The target was a virulence factor domain-containing protein from Actinomycetota.

Target sequence: MVTIFWRDIPAQVRADTADGDTERLLLEPRFQHAIDRAATVAGLTDTHSYVAQWRRESAGIDGEPAAAAHARAAELDRAYPRDRLEALVANGGLEPPSPEPRSEEEQTHP

Starting nanobody, numbered sequentially along the chain: QVQLVETGGGLVQPGGSLRLSCAASGFTLRFNFMGWARQVPGKGLEWVSRISIYDVAHYQDSVKGRFTISRDNAKSTVYLQMNSLKPEDTAVYYCAKVDIDGEEAQVLWGQGTQVTVSS

The predicted pose of the binder on its target:
């Protein structure tokens, strides 16, 4: 099973069947809208730069491919609520790194 | 086999209009990011416009407000409406499919159609 991302924002799920067919499932429109906004934030709106950001993630399939694709799309819909997508947009489509200590130079330095 | 065939080019006077069509075959248009690029004489290939799977369009600054990209998924066709044409729009125009089926994204191009804007 493959999930198609622009940077860290998902857009599409694909599942290849054993007989060589591919089940394709578009995510809700809010994902593509977030991608377009993130591209503006990142300064990647020229088409060459924009196209370079697409990537894929592969995983194994448990059970029927069509059912697995629908389950994955539902999981992504739940995993990316509005607040998470807004944070991704604000960071140019990238997940922020794990929280790290704030720079002491900005606030307080002993 | 993926094919992209552009039509609708020709000779037009400044201020005129043309509509380019791109007939797509060998893939389902609905699931694909599409666009138009042009080869201006003496310059490299430059993107003109792109359209997302939800019909969100982006345009090069020099054509914004004059050109409109659209598509008809049922007819497997992408369009470029070009209005208020200028001599600097003279180029070979190529339809493009962004292919994200492989490990790296790549662009598949059509054969091109000539647009000439001249008095």
């Amino acid at each position: 099973m493959v999930t198609i991302f622009w940077r860290d924002i998902p857009a599409q799920v694909r599942a290849d069947t054993a007989d060589g067919d591919t089940e394709r499932l578009l995510l809700e429109p809010r994902f593509q809208h977030a991608i377009d906004r993130a591209a503006t934030v990142a300064g990647l709106t020229d088409t060459h730069s924009y196209v370079a950001q697409w990537r894929r993630e592969s995983a194994g399939i448990d059970g029927e491919p069509a059912a697995a694709a629908h389950a994955r799309a539902a999981e992504l819909d739940r995993a990316y609520p509005r607040d998470r997508l807004e944070a991704l947009v604000a960071n140019g489509g990238l997940e922020p790194p794990s929280p790290e200590p704030r720079s002491e130079e900005e606030q307080t330095h002993p | 086999q993926v094919q992209l065939v552009e039509t609708g080019g020709g000779l037009v006077q400044p201020g005129g209009s043309l509509r380019l069509s791109c007939a797509a075959s060998g893939f389902t248009l609905r699931f694909n990011f599409m666009g138009w690029a042009r080869q201006v004489p003496g310059k490299g290939l430059e993107w003109v416009s792109r359209i997302s799977i939800y019909d969100v369009a982006h345009y090069q600054d020099s054509v914004k407000g004059r050109f409109t990209i659209s598509r008809d998924n049922a007819k497997s066709t992408v369009y470029l409406q070009m209005n208020s044409l200028k001599p600097e729009d003279t180029a070979v125009y190529y339809c493009a499919k962004v292919d994200i089926d492989g490990e790296e994204a790549q662009v598949l191009w059509g054969q091109g159609t000539q647009v000439t804007v001249s008095s």

Every structure and every effect on binding described here was predicted by computation, not measured.

The first step, I100→L in the nanobody's CDR3, scored above the starting design and became the incumbent. Both side chains rested against target W54, but with leucine the backbone also formed a hydrogen bond to target R14. Moving the side-chain branch away from the main chain may have helped the loop settle against the target's strands.

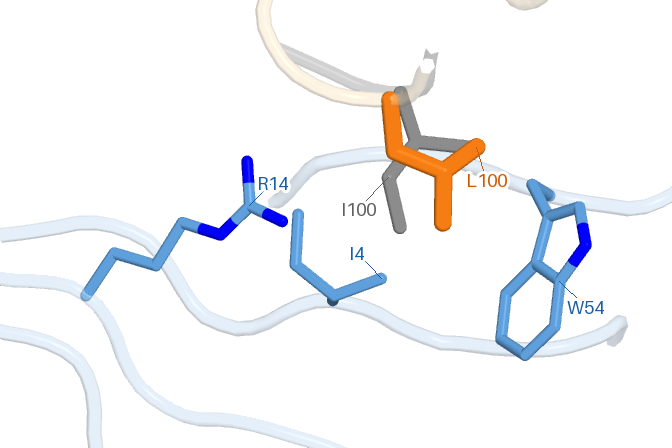
I100→L beside target I4, R14 and W54, with the old side chain in gray, the new one in orange and target residues in blue. These views use one predicted model apiece and draw its polar contacts as dashes; the discussion ignores those that don't recur across predictions.

With I53→P in CDR2, the modelled interaction got stronger, and the edit was carried forward. Proline lay against target L26, as isoleucine had, so the contacts alone did not explain the gain. Its ring restricts the backbone and may have steadied a loop shape suited to this nonpolar patch.

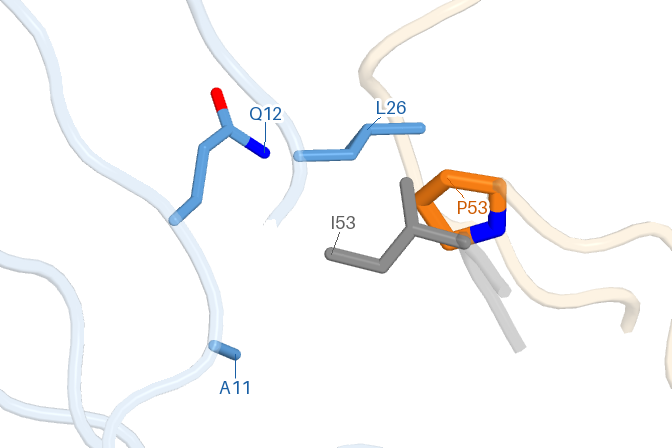
I53→P with target A11, Q12 and L26.

R50→L in CDR2 scored far below the incumbent and was discarded. In the starting complex, the arginine had made hydrogen bonds to target T47 and the backbone of T45 while leaning on T47 and Y50. Leucine's side chain cannot form such bonds, a plausible source of the loss, but the variant could not be placed reliably enough to read its contacts.

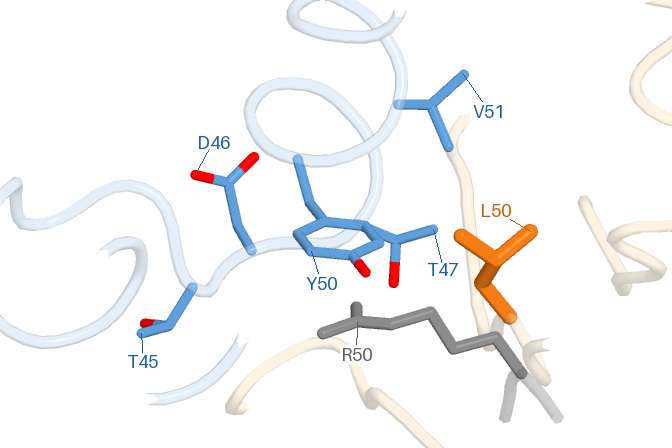
R50→L among target T45, D46, T47, Y50 and V51.

A105→Q in CDR3 left the modelled interaction essentially unchanged and was not kept. Alanine had only grazed target V51 and W54. The longer glutamine reached target A52, while the backbone hydrogen bond from binder L100 to target R14 disappeared, so a local gain may have been offset elsewhere in the loop.

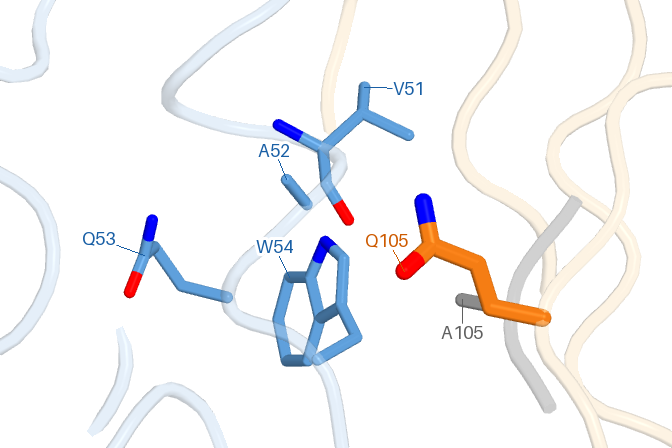
A105→Q next to target V51, A52, Q53 and W54.

P53→M underperformed in silico, and proline stayed. Methionine still met target L26, so a hydrophobic contact there did not appear sufficient. Proline had now scored above both isoleucine and methionine with the same partner, suggesting that its advantage lay in its compact shape or its restraint of the backbone.

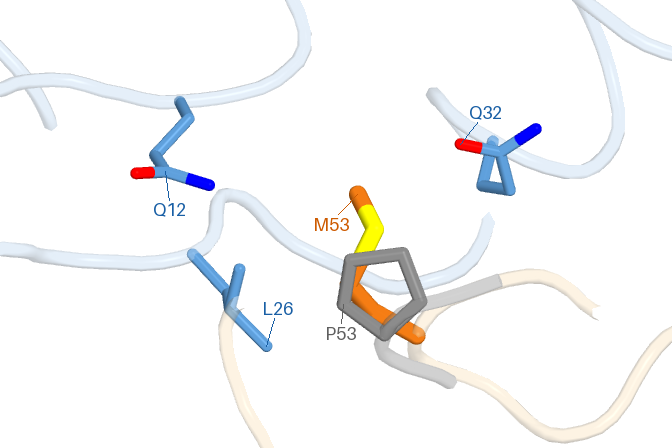
P53→M with target Q12, L26 and Q32.

F33→V in CDR1 was expected to enhance affinity and entered the incumbent. Phenylalanine had touched target Q32, Y50 and W54, whereas valine kept only Y50. Nearby, binder S52 gained a hydrogen bond to target Q32, binder Y54 lost target Q32 but gained E28, and binder V56 came against target D36. Binder R50 gave up its hydrogen bond to target T47. The smaller side chain may have left CDR2 room to sit better on the target helix.

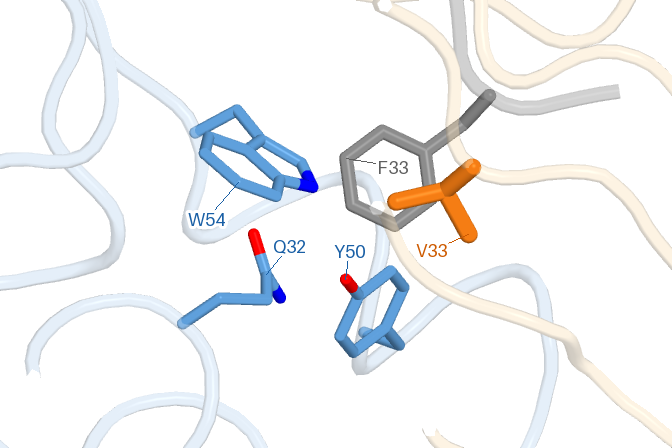
F33→V beside target Q32, Y50 and W54.

The next step, R30→V in CDR1, scored about level with the incumbent and was set aside. Either side chain merely brushed target L26, consistent with a position on the rim of the interface. Small shifts elsewhere, including binder H58 trading contact with target D36 for a hydrogen bond to T40, brought no net benefit.

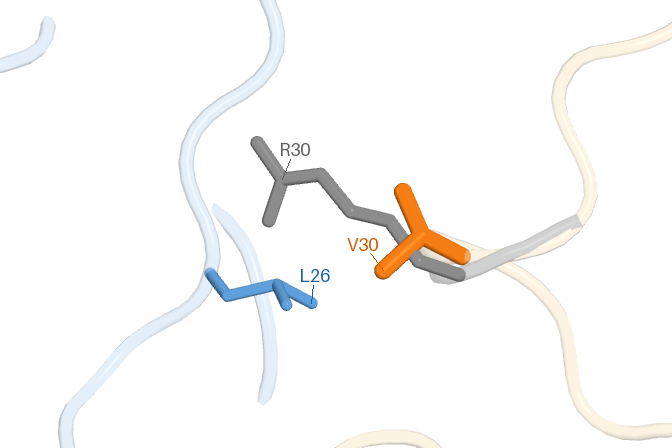
R30→V near target L26.

Under L100→D, the modelled interaction got much weaker, and leucine was retained. Aspartate formed salt bridges with target R14 and R24, but lost leucine's contact with target W54 and its backbone hydrogen bonds to target R14 and R56. Several CDR2 contacts also changed. The new ion pairs probably could not repay the lost packing and the cost of stripping water from a carboxylate, especially as binder D101 had already engaged those same R14 and R24 side chains at the start.

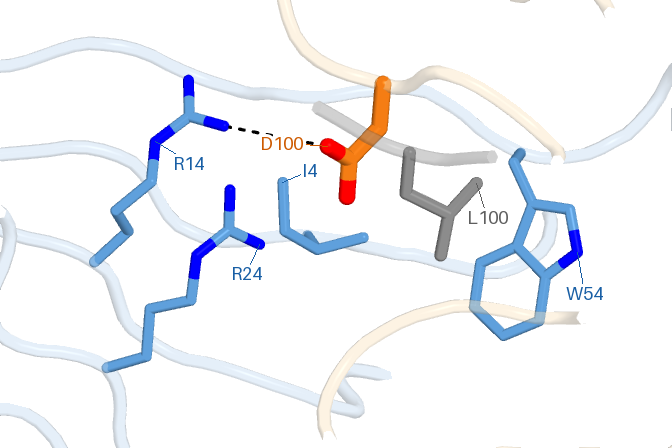
L100→D among target I4, R14, R24 and W54.

S52→A in CDR2 outperformed the incumbent in silico and was adopted. Serine had made hydrogen bonds to target Q32 and D36. Alanine lost these but stayed nestled against Q32, and binder Y54 picked up target L27. A hydroxyl must give up bonds to water as it enters an interface, so serine's bonds may have been worth less than a well-fitted methyl group.

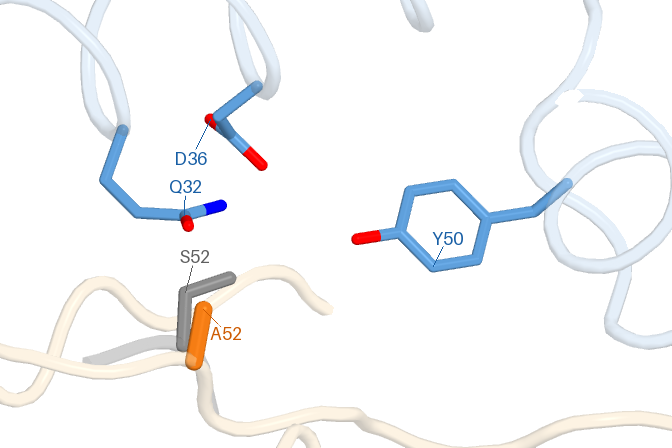
S52→A with target Q32, D36 and Y50.

F31→G in CDR1 was expected to reduce affinity and was dropped. The backbone hydrogen bond to target Q12 survived, but nothing replaced the ring that had covered target R24 and L26. An aromatic face suits both a leucine and the long side chain of an arginine. Losing it was the likely cause, perhaps compounded by glycine's flexibility.

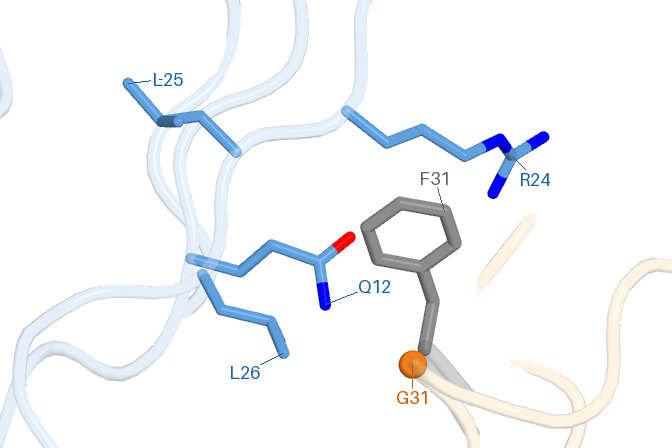
F31→G beside target Q12, R24, L25 and L26.

V56→I in CDR2 made no appreciable difference in silico, so valine remained. Valine had lain along target Q32, H33 and D36, and isoleucine kept Q32 and H33. The extra carbon seemed to find nothing useful to bury on this polar stretch of helix.

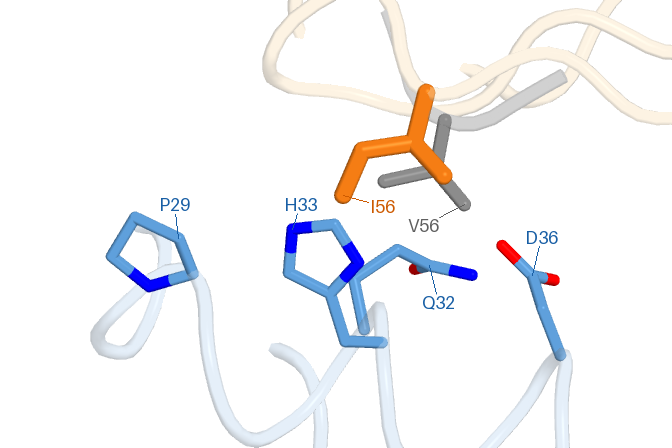
V56→I with target P29, Q32, H33 and D36.

G102→Q in CDR3 scored on a par with the incumbent and was not taken up. Glycine's backbone hydrogen bond to target R56 gave way to a glancing contact, and binder D101 lost its own backbone bond to that arginine. A new salt bridge between binder R50 and target D36 may have compensated.

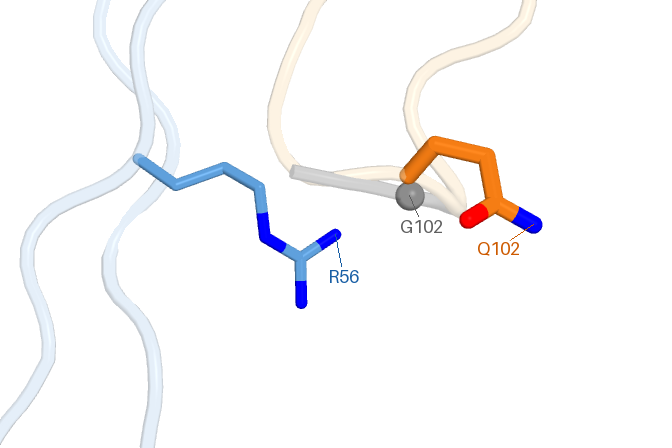
G102→Q near target R56.

With R50→V, the design scored below the incumbent, and arginine was kept. Valine made contact with target T47 and Y50 but lost the hydrogen bond to the backbone of target T45. New contacts from binder W47 to target T47 and from binder L100 to target I4 did not make up the difference. Both aliphatic replacements had underperformed, pointing to a need for arginine's reach and polar tip, although the contacts did not show why leucine cost more.

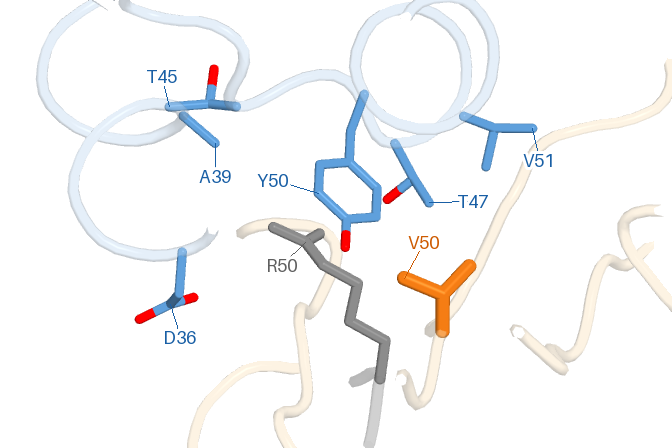
R50→V among target D36, A39, T45, T47, Y50 and V51.

V56→R was expected to leave affinity about where it was, and the incumbent stood. The new arginine stayed against target Q32 and H33 and formed a salt bridge with D36, while binder H58 lost its contact with that aspartate amid other small rearrangements. Ion pairs near solvent often yield little net energy, which may have applied here.

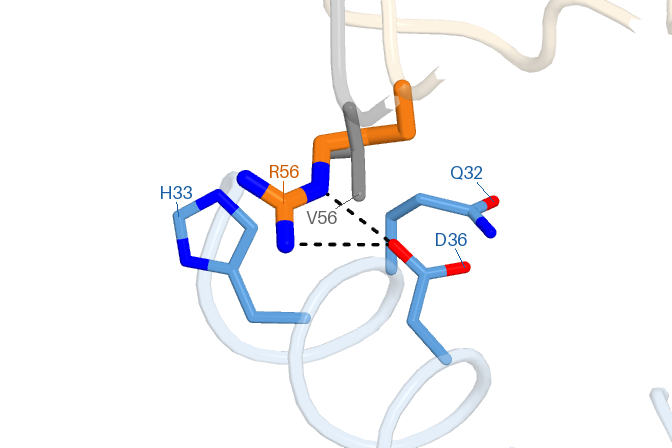
V56→R beside target Q32, H33 and D36.

The reversion L100→I scored about the same as the incumbent, so leucine stayed. Isoleucine touched target I4, R14 and W54 and kept the backbone hydrogen bond to target R56, though not the one to R14. Binder D101 lost its salt bridge to target R24. Leucine's earlier advantage thus seemed to depend on the surrounding sequence, and the firmer distinction was between these hydrophobic residues and aspartate.

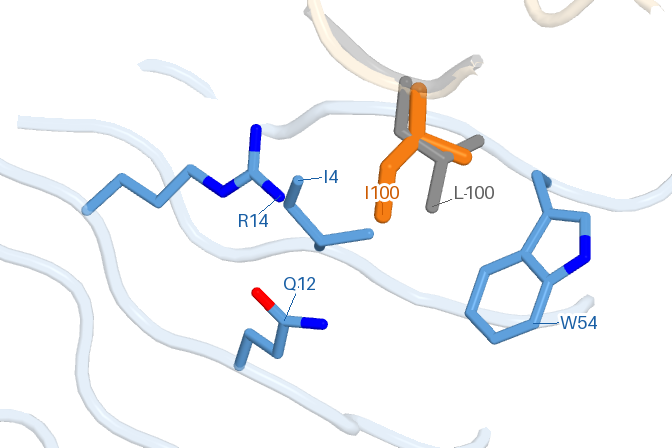
L100→I with target I4, Q12, R14 and W54.

After V56→F, the modelled interaction held steady, and the edit was not retained. The ring lay against target Q32 and H33 without valine's contact to D36, and binder Y54 slipped off target L27. The site apparently had room for an aromatic group but did not reward one.

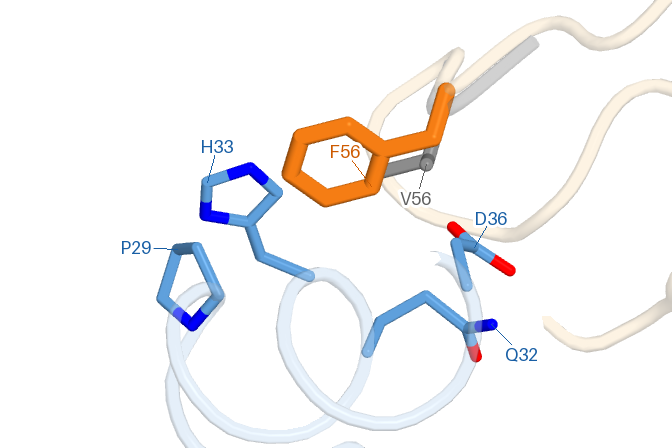
V56→F next to target P29, Q32, H33 and D36.

Q106→E in CDR3 roughly matched the incumbent in silico and was left out. Glutamine and glutamate each only skimmed target V51, and no other contacts changed. The added charge presumably remained in solvent.

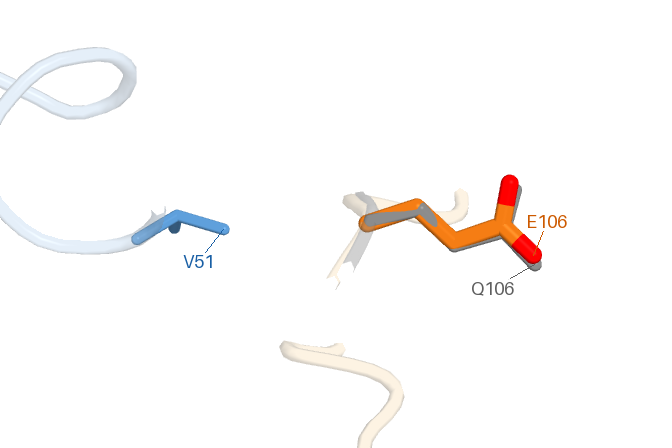
Q106→E near target V51.

V56→S scored neither clearly above nor below the incumbent, which kept its valine. Serine exchanged the packing along target Q32, H33 and D36 for a hydrogen bond to D36. Among other shifts, binder R50 regained its hydrogen bond to target T47, and binder A52 lost touch with target Q32. Aliphatic, aromatic, cationic and small polar residues had all fared alike at binder position 56.

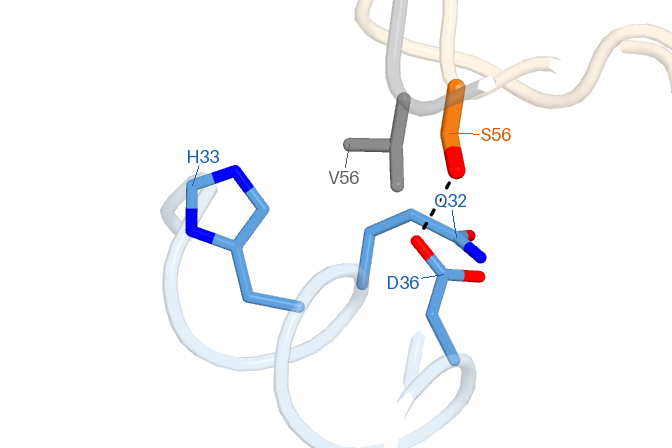
V56→S with target Q32, H33 and D36.

The best design of the series carried F33→V + S52→A + I53→P + I100→L. It scored far above the starting nanobody, and its interface was predicted with confidence.

Final sequence: QVQLVETGGGLVQPGGSLRLSCAASGFTLRFNVMGWARQVPGKGLEWVSRIAPYDVAHYQDSVKGRFTISRDNAKSTVYLQMNSLKPEDTAVYYCAKVDLDGEEAQVLWGQGTQVTVSS

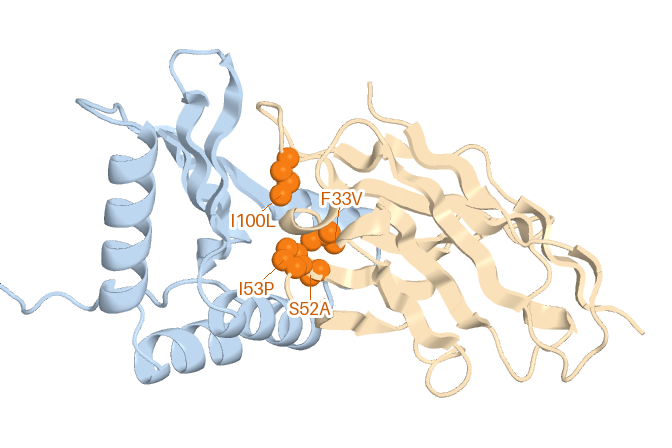
The whole final complex, with the target in pale blue, the binder in pale orange and side chains that differ from the start as orange spheres.

Taken together, the predictions favored a binder that combined nonpolar packing with hydrogen bonds involving the backbone. Around target L26 they favored an aromatic side chain at binder position 31 and proline at 53, accompanied by Y54 lying along target L26 to P29. Against the target's strands they favored leucine or isoleucine at binder position 100 to cover target W54, with neighboring D101 supplying the charge for target R14 and R24. At binder position 50 they favored arginine, which reached the backbone of target T45 while resting on Y50. Near target Q32 and Y50, smaller nonpolar residues did better: valine over phenylalanine at binder position 33, and alanine over serine at 52.

Binder W47, H58, V98, V107 and W109 also lined the modelled interface but, like Y54 and D101, were never varied, so their requirements remained untested. Binder positions 30, 56, 102, 105 and 106 tolerated the replacements tried without gaining from them. The predictions disfavored an aliphatic residue at 50, glycine at 31, methionine in place of proline at 53 and aspartate at 100, even though that aspartate brought new salt bridges.